Q: The target is holo-[acyl-carrier-protein] synthase from Vibrio cholerae serotype O1.

Target sequence: MIVGLGTDIAEIERVEKALARSGENFARRILTDSELEQFHASKQQGRFLAKRFAAKEAASKALGTGIAQGVTFHDFTISHDKLGKPLLILSGQAAELASQLQVENIHLSISDERHYAMATVILERR

Starting minibinder: SLSDFFDFSQFDFNNPEGLKAALEMMKQMMAQIDKDPGLEKADKKLFKKELKEAMKLIKRVLKKQ

The predicted pose of the binder on its target:
Amino acid sequence: MIVGLGTDIAEIERVEKALARSGENFARRILTDSELEQFHASKQQGRFLAKRFAAKEAASKALGTGIAQGVTFHDFTISHDKLGKPLLILSGQAAELASQLQVENIHLSISDERHYAMATVILERR
Amino acid sequence: SLSDFFDFSQFDFNNPEGLKAALEMMKQMMAQIDKDPGLEKADKKLFKKELKEAMKLIKRVLKKQ
Repeated sequence: MIVGLGTDIAEIERVEKALARSGENFARRILTDSELEQFHASKQQGRFLAKRFAAKEAASKALGTGIAQGVTFHDFTISHDKLGKPLLILSGQAAELASQLQVENIHLSISDERHYAMATVILERR
Repeated sequence: SLSDFFDFSQFDFNNPEGLKAALEMMKQMMAQIDKDPGLEKADKKLFKKELKEAMKLIKRVLKKQ
């Protein structure tokens, strides 16, 4: 049973401009500490950040709140399994809401092209 | 903005009618994207691919219910 669906698109150039203007402070607003390590190792930091921004916006929309009502960007961590599949890990208020919705499975898709990164999150329960 | 265009919060996913309404909106969005002269071909392909993948998942859930 689907209990939530969210999608979001981030314009890579806008993210790159924000990063150039504000530096690591902008990245820290969106990324967790573990994600910041990966960000610093990335050869395309703006694109990395745009993908994570789109994924976290999509996840927050799937929960029904957006980045609001106690749900923050730091409530979401994107990691990968051994095969490179993106995984979405919830904490804080986002985890509390997912528990109330009885979420058992999270589908996460992240893709990018020249100008845009796009993400889709689907929340499923039994 | 494009992010506002992809807002599905209005649909009730707890019943088949909500899922069907979301599918219909996604079909209409694909048609709009395909005909948008302001989008590059690669961006259209990206957006349509993501919508198609989401639609596949919704259709799979509808078959089980």

All structures, and all verdicts on whether a mutation helps binding, are computed rather than measured.

In the first trial, is F8M+D43Q predicted to bind more weakly or more strongly than the starting design?

A: More weakly, most likely. Binder loop residue Phe8 originally rests on target Leu5 and Thr7, and Asp43, in binder helix 2, on target His115 and Tyr116. The variant cannot be placed reliably, so its contacts offer no explanation.

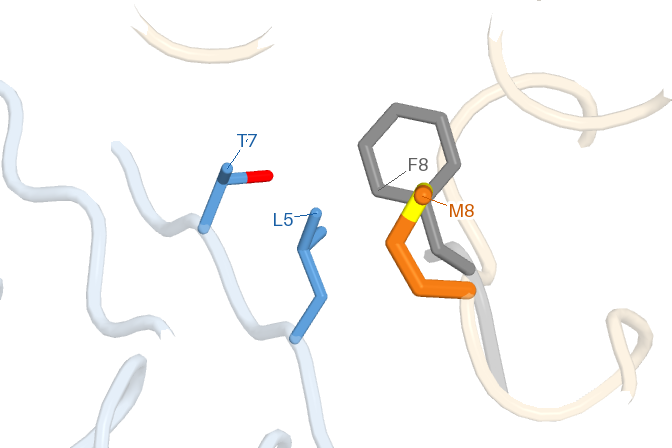
F8M, overlaid on the earlier pose near target Leu5 and Thr7, with the old side chain gray, the new one orange and target residues blue. Dashes in these pictures mark polar contacts in a single prediction; the text goes by what most predictions agree on, which may be fewer bonds.

Q: Is A42K+E50R an improvement?

A: No, a predicted step backward. In binder helix 2, Ala42 grazes target Glu113, while Glu50 hydrogen-bonds to target Ser109, Ser111 and Thr120. Arginine may suit those hydroxyls poorly, but the variant's pose is uncertain.

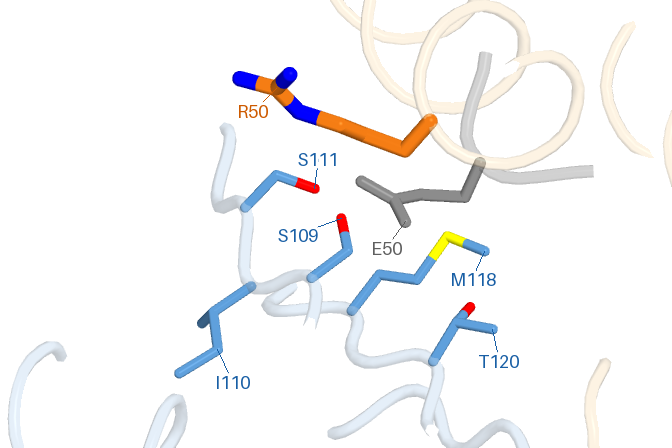
E50R near target Ser109, Ser111 and Thr120.

Q: Where does E40D+Q65V land?

A: On par in the predictions, so the starting design remains the incumbent. Its loop residue Glu40 hydrogen-bonds to target His115, and its terminal Gln65 hardly reaches target Met1. No dependable pose shows what the replacements do.

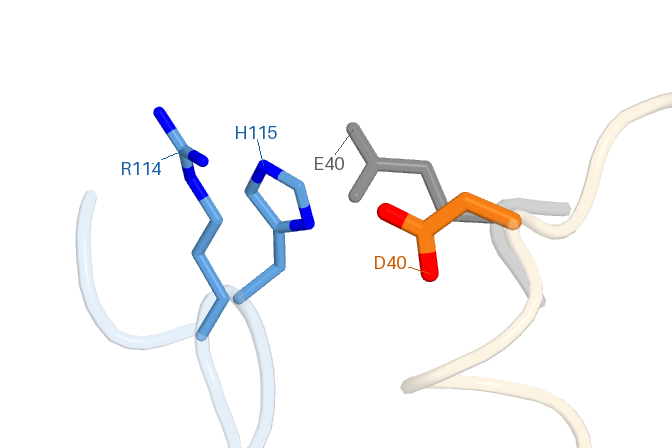
E40D near target Arg114 and His115.

Q: Would you class S3K+L57I as enhancing, reducing or neutral for predicted affinity?

A: Strongly enhancing in the model, and it becomes the incumbent. Binder loop residue Ser3 has a backbone hydrogen bond to target Lys61, whereas Lys3 forms a salt bridge with target Asp8. In helix 2, Ile57 keeps leucine's contacts with target His107 and Ile122. Binder Glu40 also gains a salt bridge with target Arg114. Charge pairing or isoleucine's branched shape could be responsible.

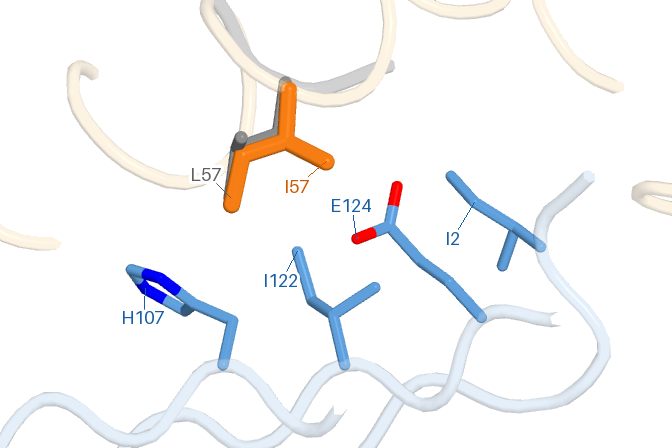
L57I near target His107 and Ile122.

Q: Is E50M+E53M an upgrade?

A: No, a large predicted downgrade. Binder Met50 trades glutamate's hydrogen bonds for packing against target Ser109, Met118 and Ala119. Along the same helix, Met53 lies against target Ser109 and Thr120, where Glu53 makes little contact. Binder Lys49 loses its hydrogen bond to target Ser111. Removing both carboxylates may leave this hydroxyl-rich strand surface short of polar partners.

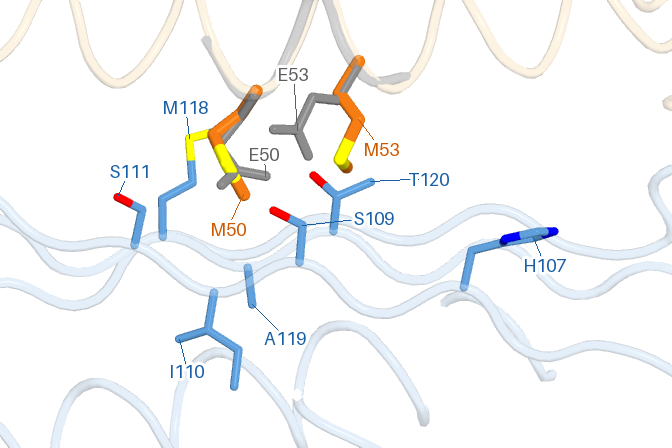
E50M+E53M near target Ser109, Ser111, Met118 and Thr120.

Q: Should we expect weaker or stronger binding from K3P+E50R?

A: Weaker, by prediction. Binder Pro3 cannot keep the salt bridge to target Asp8. Binder Arg50 still hydrogen-bonds to target Ser111, but no longer to Ser109 or Thr120. Either mutation could contribute.

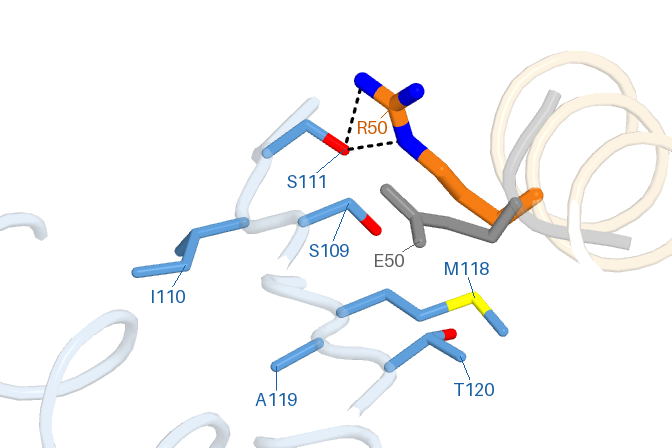
E50R near target Ser109, Ser111, Met118 and Thr120.

Q: Does V61L improve on the incumbent?

A: No, it is a computed setback. In binder helix 2, Leu61 keeps valine's contact with target Ile2 and also reaches target Glu124, while binder Lys49 loses its bond to target Ser111. A longer nonpolar side chain may sit poorly beside that acid, though the contacts don't settle it.

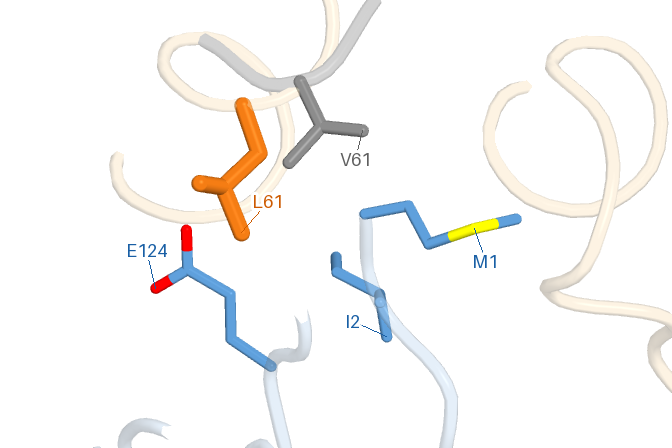
V61L near target Ile2 and Glu124.

Q: Where does F6Y+E40Q fall relative to the incumbent?

A: Below it, as modelled. Binder loop residue Phe6 touches target Ile9 and Met118 and makes a backbone hydrogen bond to target Thr7. Tyrosine touches Thr7 and Ile9 but loses that bond and Met118. Uncharged binder Gln40 keeps target His115 but gives up the Arg114 salt bridge. The two effects cannot be separated.

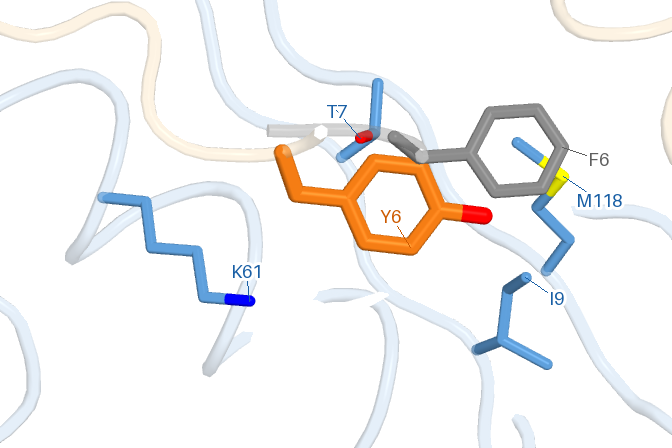
F6Y near target Thr7, Ile9 and Met118.

Q: How would you classify E40D alone?

A: As neutral for predicted affinity, and it is not kept. The shorter binder Asp40 retains the salt bridge with target Arg114, and binder Asp43 takes over hydrogen bonding to target His115, which may compensate.

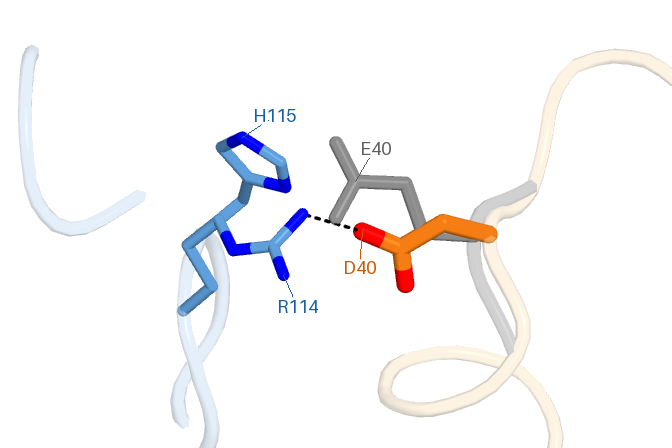
E40D beside target Arg114 and His115.

Q: Is L46M an upgrade?

A: Yes, a large predicted upgrade, and it is carried forward. In binder helix 2, Leu46 lies against target Ser111, Asp112, Glu113, Tyr116 and Met118. Met46 covers much the same patch, here reaching Ala117 in place of Met118. Its flexible, unbranched side chain plausibly follows the target's turn between strands more closely.

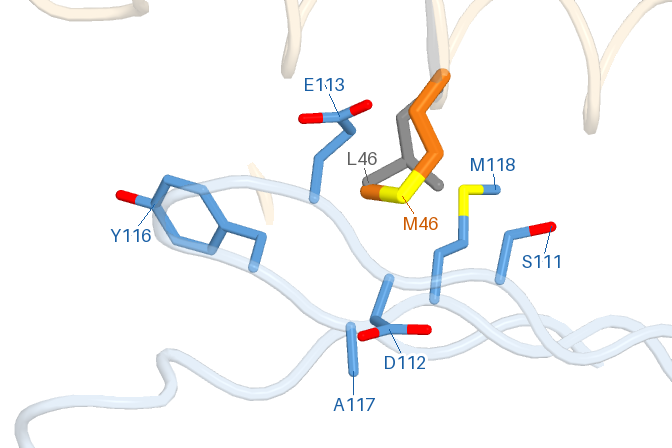
L46M near target Ser111, Asp112, Glu113, Tyr116 and Ala117.

Q: Would E50M alone weaken or strengthen predicted binding?

A: Probably neither, so Glu50 stays. Binder Met50 loses the hydrogen bonds but spreads across target Ser109, Ile110, Ser111, Met118 and Ala119. In this background, packing seems able to replace polar bonding.

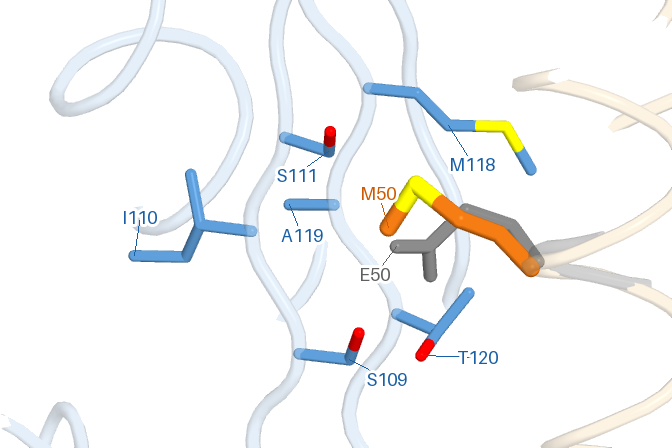
E50M near target Ser109, Ile110, Ser111 and Met118.

Q: Is F13L+E53F an improvement?

A: Yes, a predicted improvement, and the new incumbent. Binder loop residue Leu13 preserves phenylalanine's contacts with target Ile2 and Leu5. Binder Glu53 has no lasting partner, whereas Phe53 covers target His107, Leu108, Ser109 and Thr120. A broad ring lying across the strands is a plausible cause, though neither mutation is tested alone.

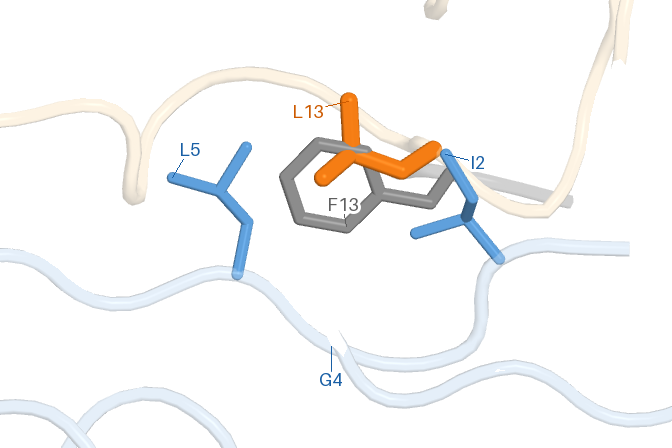
F13L near target Ile2, Gly4 and Leu5.

Q: Where does L2I+E50M land?

A: Below the incumbent, by prediction. Binder loop position 2 shifts from target Tyr116 to Ile9, and binder Lys3, Phe6 and Phe8 lose interactions with target Asp8 or Thr7. Binder Met50 again sheds glutamate's hydrogen bonds. Since E50M alone is neutral earlier, the loop disturbance is suspect, but methionine might also fit less well beside binder Phe53.

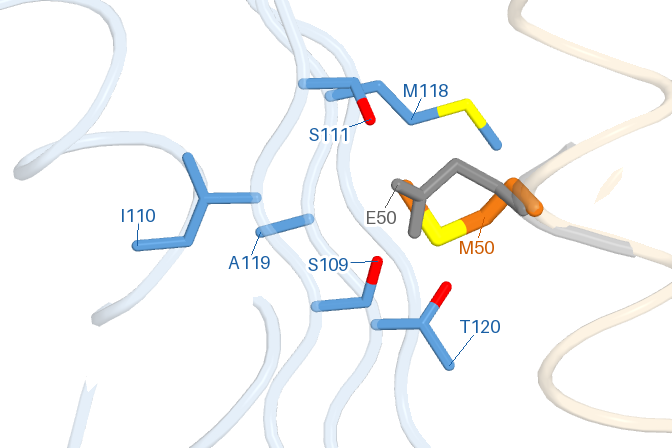
E50M near target Ser109, Met118, Ala119 and Thr120.

Q: Is I57F+R60E expected to enhance, reduce or preserve affinity?

A: The prediction is reduced affinity. Binder Phe57 meets target His107 and Ile122, just as isoleucine does. Further along helix 2, Arg60 brushes target His107, while Glu60 finds no stable partner. Ring bulk or charge reversal could matter, but the contacts reveal little.

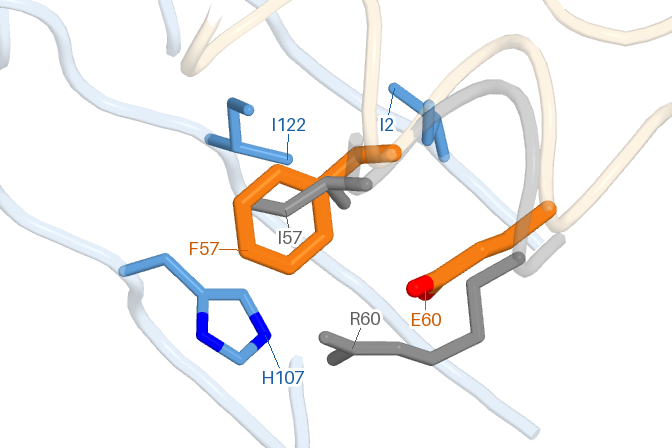
I57F+R60E near target His107 and Ile122.

Q: Is K3H+D43E an upgrade?

A: No, more of a predicted sidegrade, and it is set aside. Binder His3 loses the salt bridge to target Asp8. Binder Glu43 keeps aspartate's contact with target Tyr116 but approaches the like-charged target Glu113. New hydrogen bonds, including one between the backbones of binder Asn14 and target Ile2, may offset this.

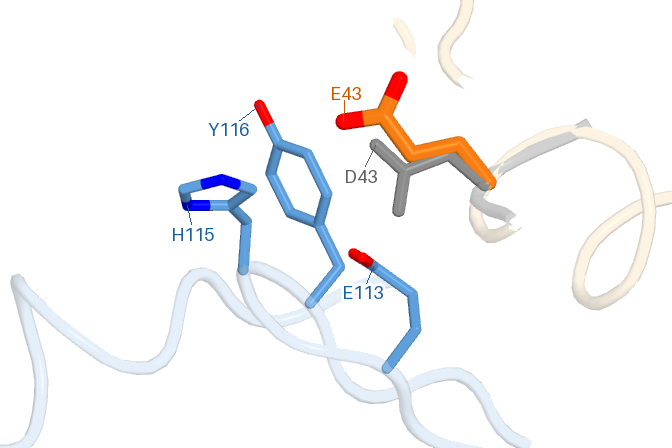
D43E near target Glu113, His115 and Tyr116.

Q: Is F8S+D43E modelled as a weaker or stronger binder?

A: Roughly equal in the model, so the incumbent stands. Binder Ser8 gives up the ring's contact with target Thr7 but hydrogen-bonds to the backbone of target Leu5. Binder Glu43 again nears target Glu113. Binder Phe5 settles onto target Ile9 and Met118, suggesting that the loop can rearrange to compensate.

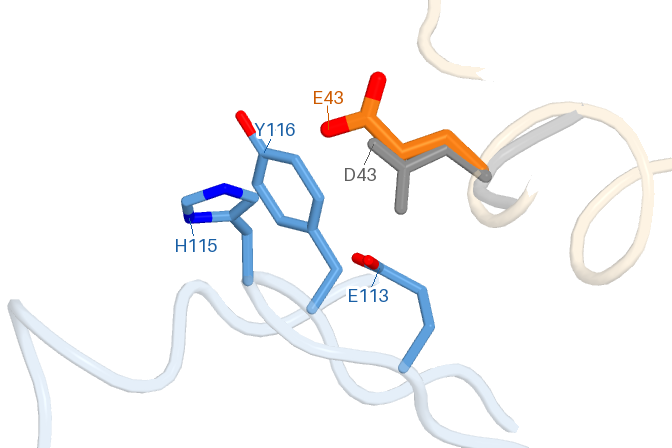
D43E beside target Glu113 and Tyr116.

Q: Does K3S+E50Q improve on the incumbent?

A: No, it is predicted to tie, and is not adopted. Binder Gln50 keeps the hydrogen bonds to target Ser109, Ser111 and Thr120, so they appear not to need a charge. Binder Ser3 loses the salt bridge with target Asp8, suggesting that it is dispensable here.

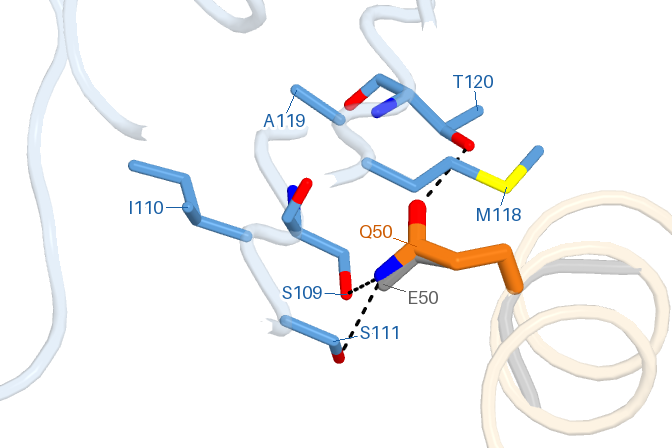
E50Q near target Ser109, Ser111 and Thr120.

Q: Where does N14T land?

A: On par, computationally, and Asn14 stays. This binder loop residue leans on target Met1, while threonine only skims target Met1, Ile2 and Val3. The contact probably contributes little.

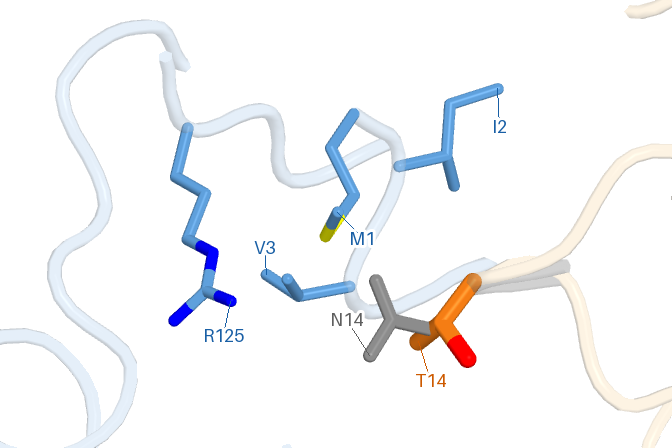
N14T near target Met1, Ile2 and Val3.

Q: Which design is best overall?

A: The one carrying S3K+F13L+L46M+E53F+L57I. It is predicted to bind far better than the start, with a confidently modelled interface.

Final sequence: SLKDFFDFSQFDLNNPEGLKAALEMMKQMMAQIDKDPGLEKADKKMFKKELKFAMKIIKRVLKKQ

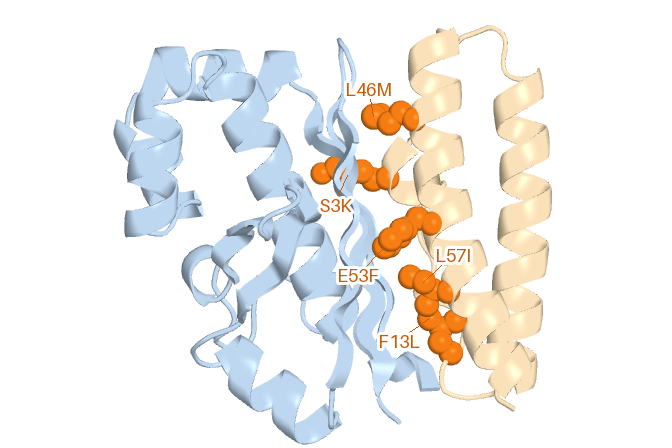
The final complex, with the target pale blue, the binder pale orange and side chains that differ from the start as orange spheres.

Q: What does this target want from a binder?

A: The predictions favor close packing along its strands and the adjoining turn. The clearest case is flexible methionine at binder position 46, against the target stretch from Ser111 to Met118. Aromatic Phe53 and branched Ile57 continue that binder helix face past target His107, though both arrive in paired mutations. Binder Phe6, Leu13 and compact Val61 cover the nonpolar patch of target Ile2, Leu5 and Ile9.

Binder position 50 suits glutamate or glutamine facing the target's hydroxyls, with methionine tolerated in one setting. An acid at binder position 40 suits target Arg114 and His115, while binder Lys3, Phe8 and Asn14 look replaceable.

The predictions argue against leucine at binder position 61 and strongly against methionines at both 50 and 53. Binder Arg50, Tyr6, Ile2, Pro3 and Phe57 also deserve caution, though each appears only alongside another mutation.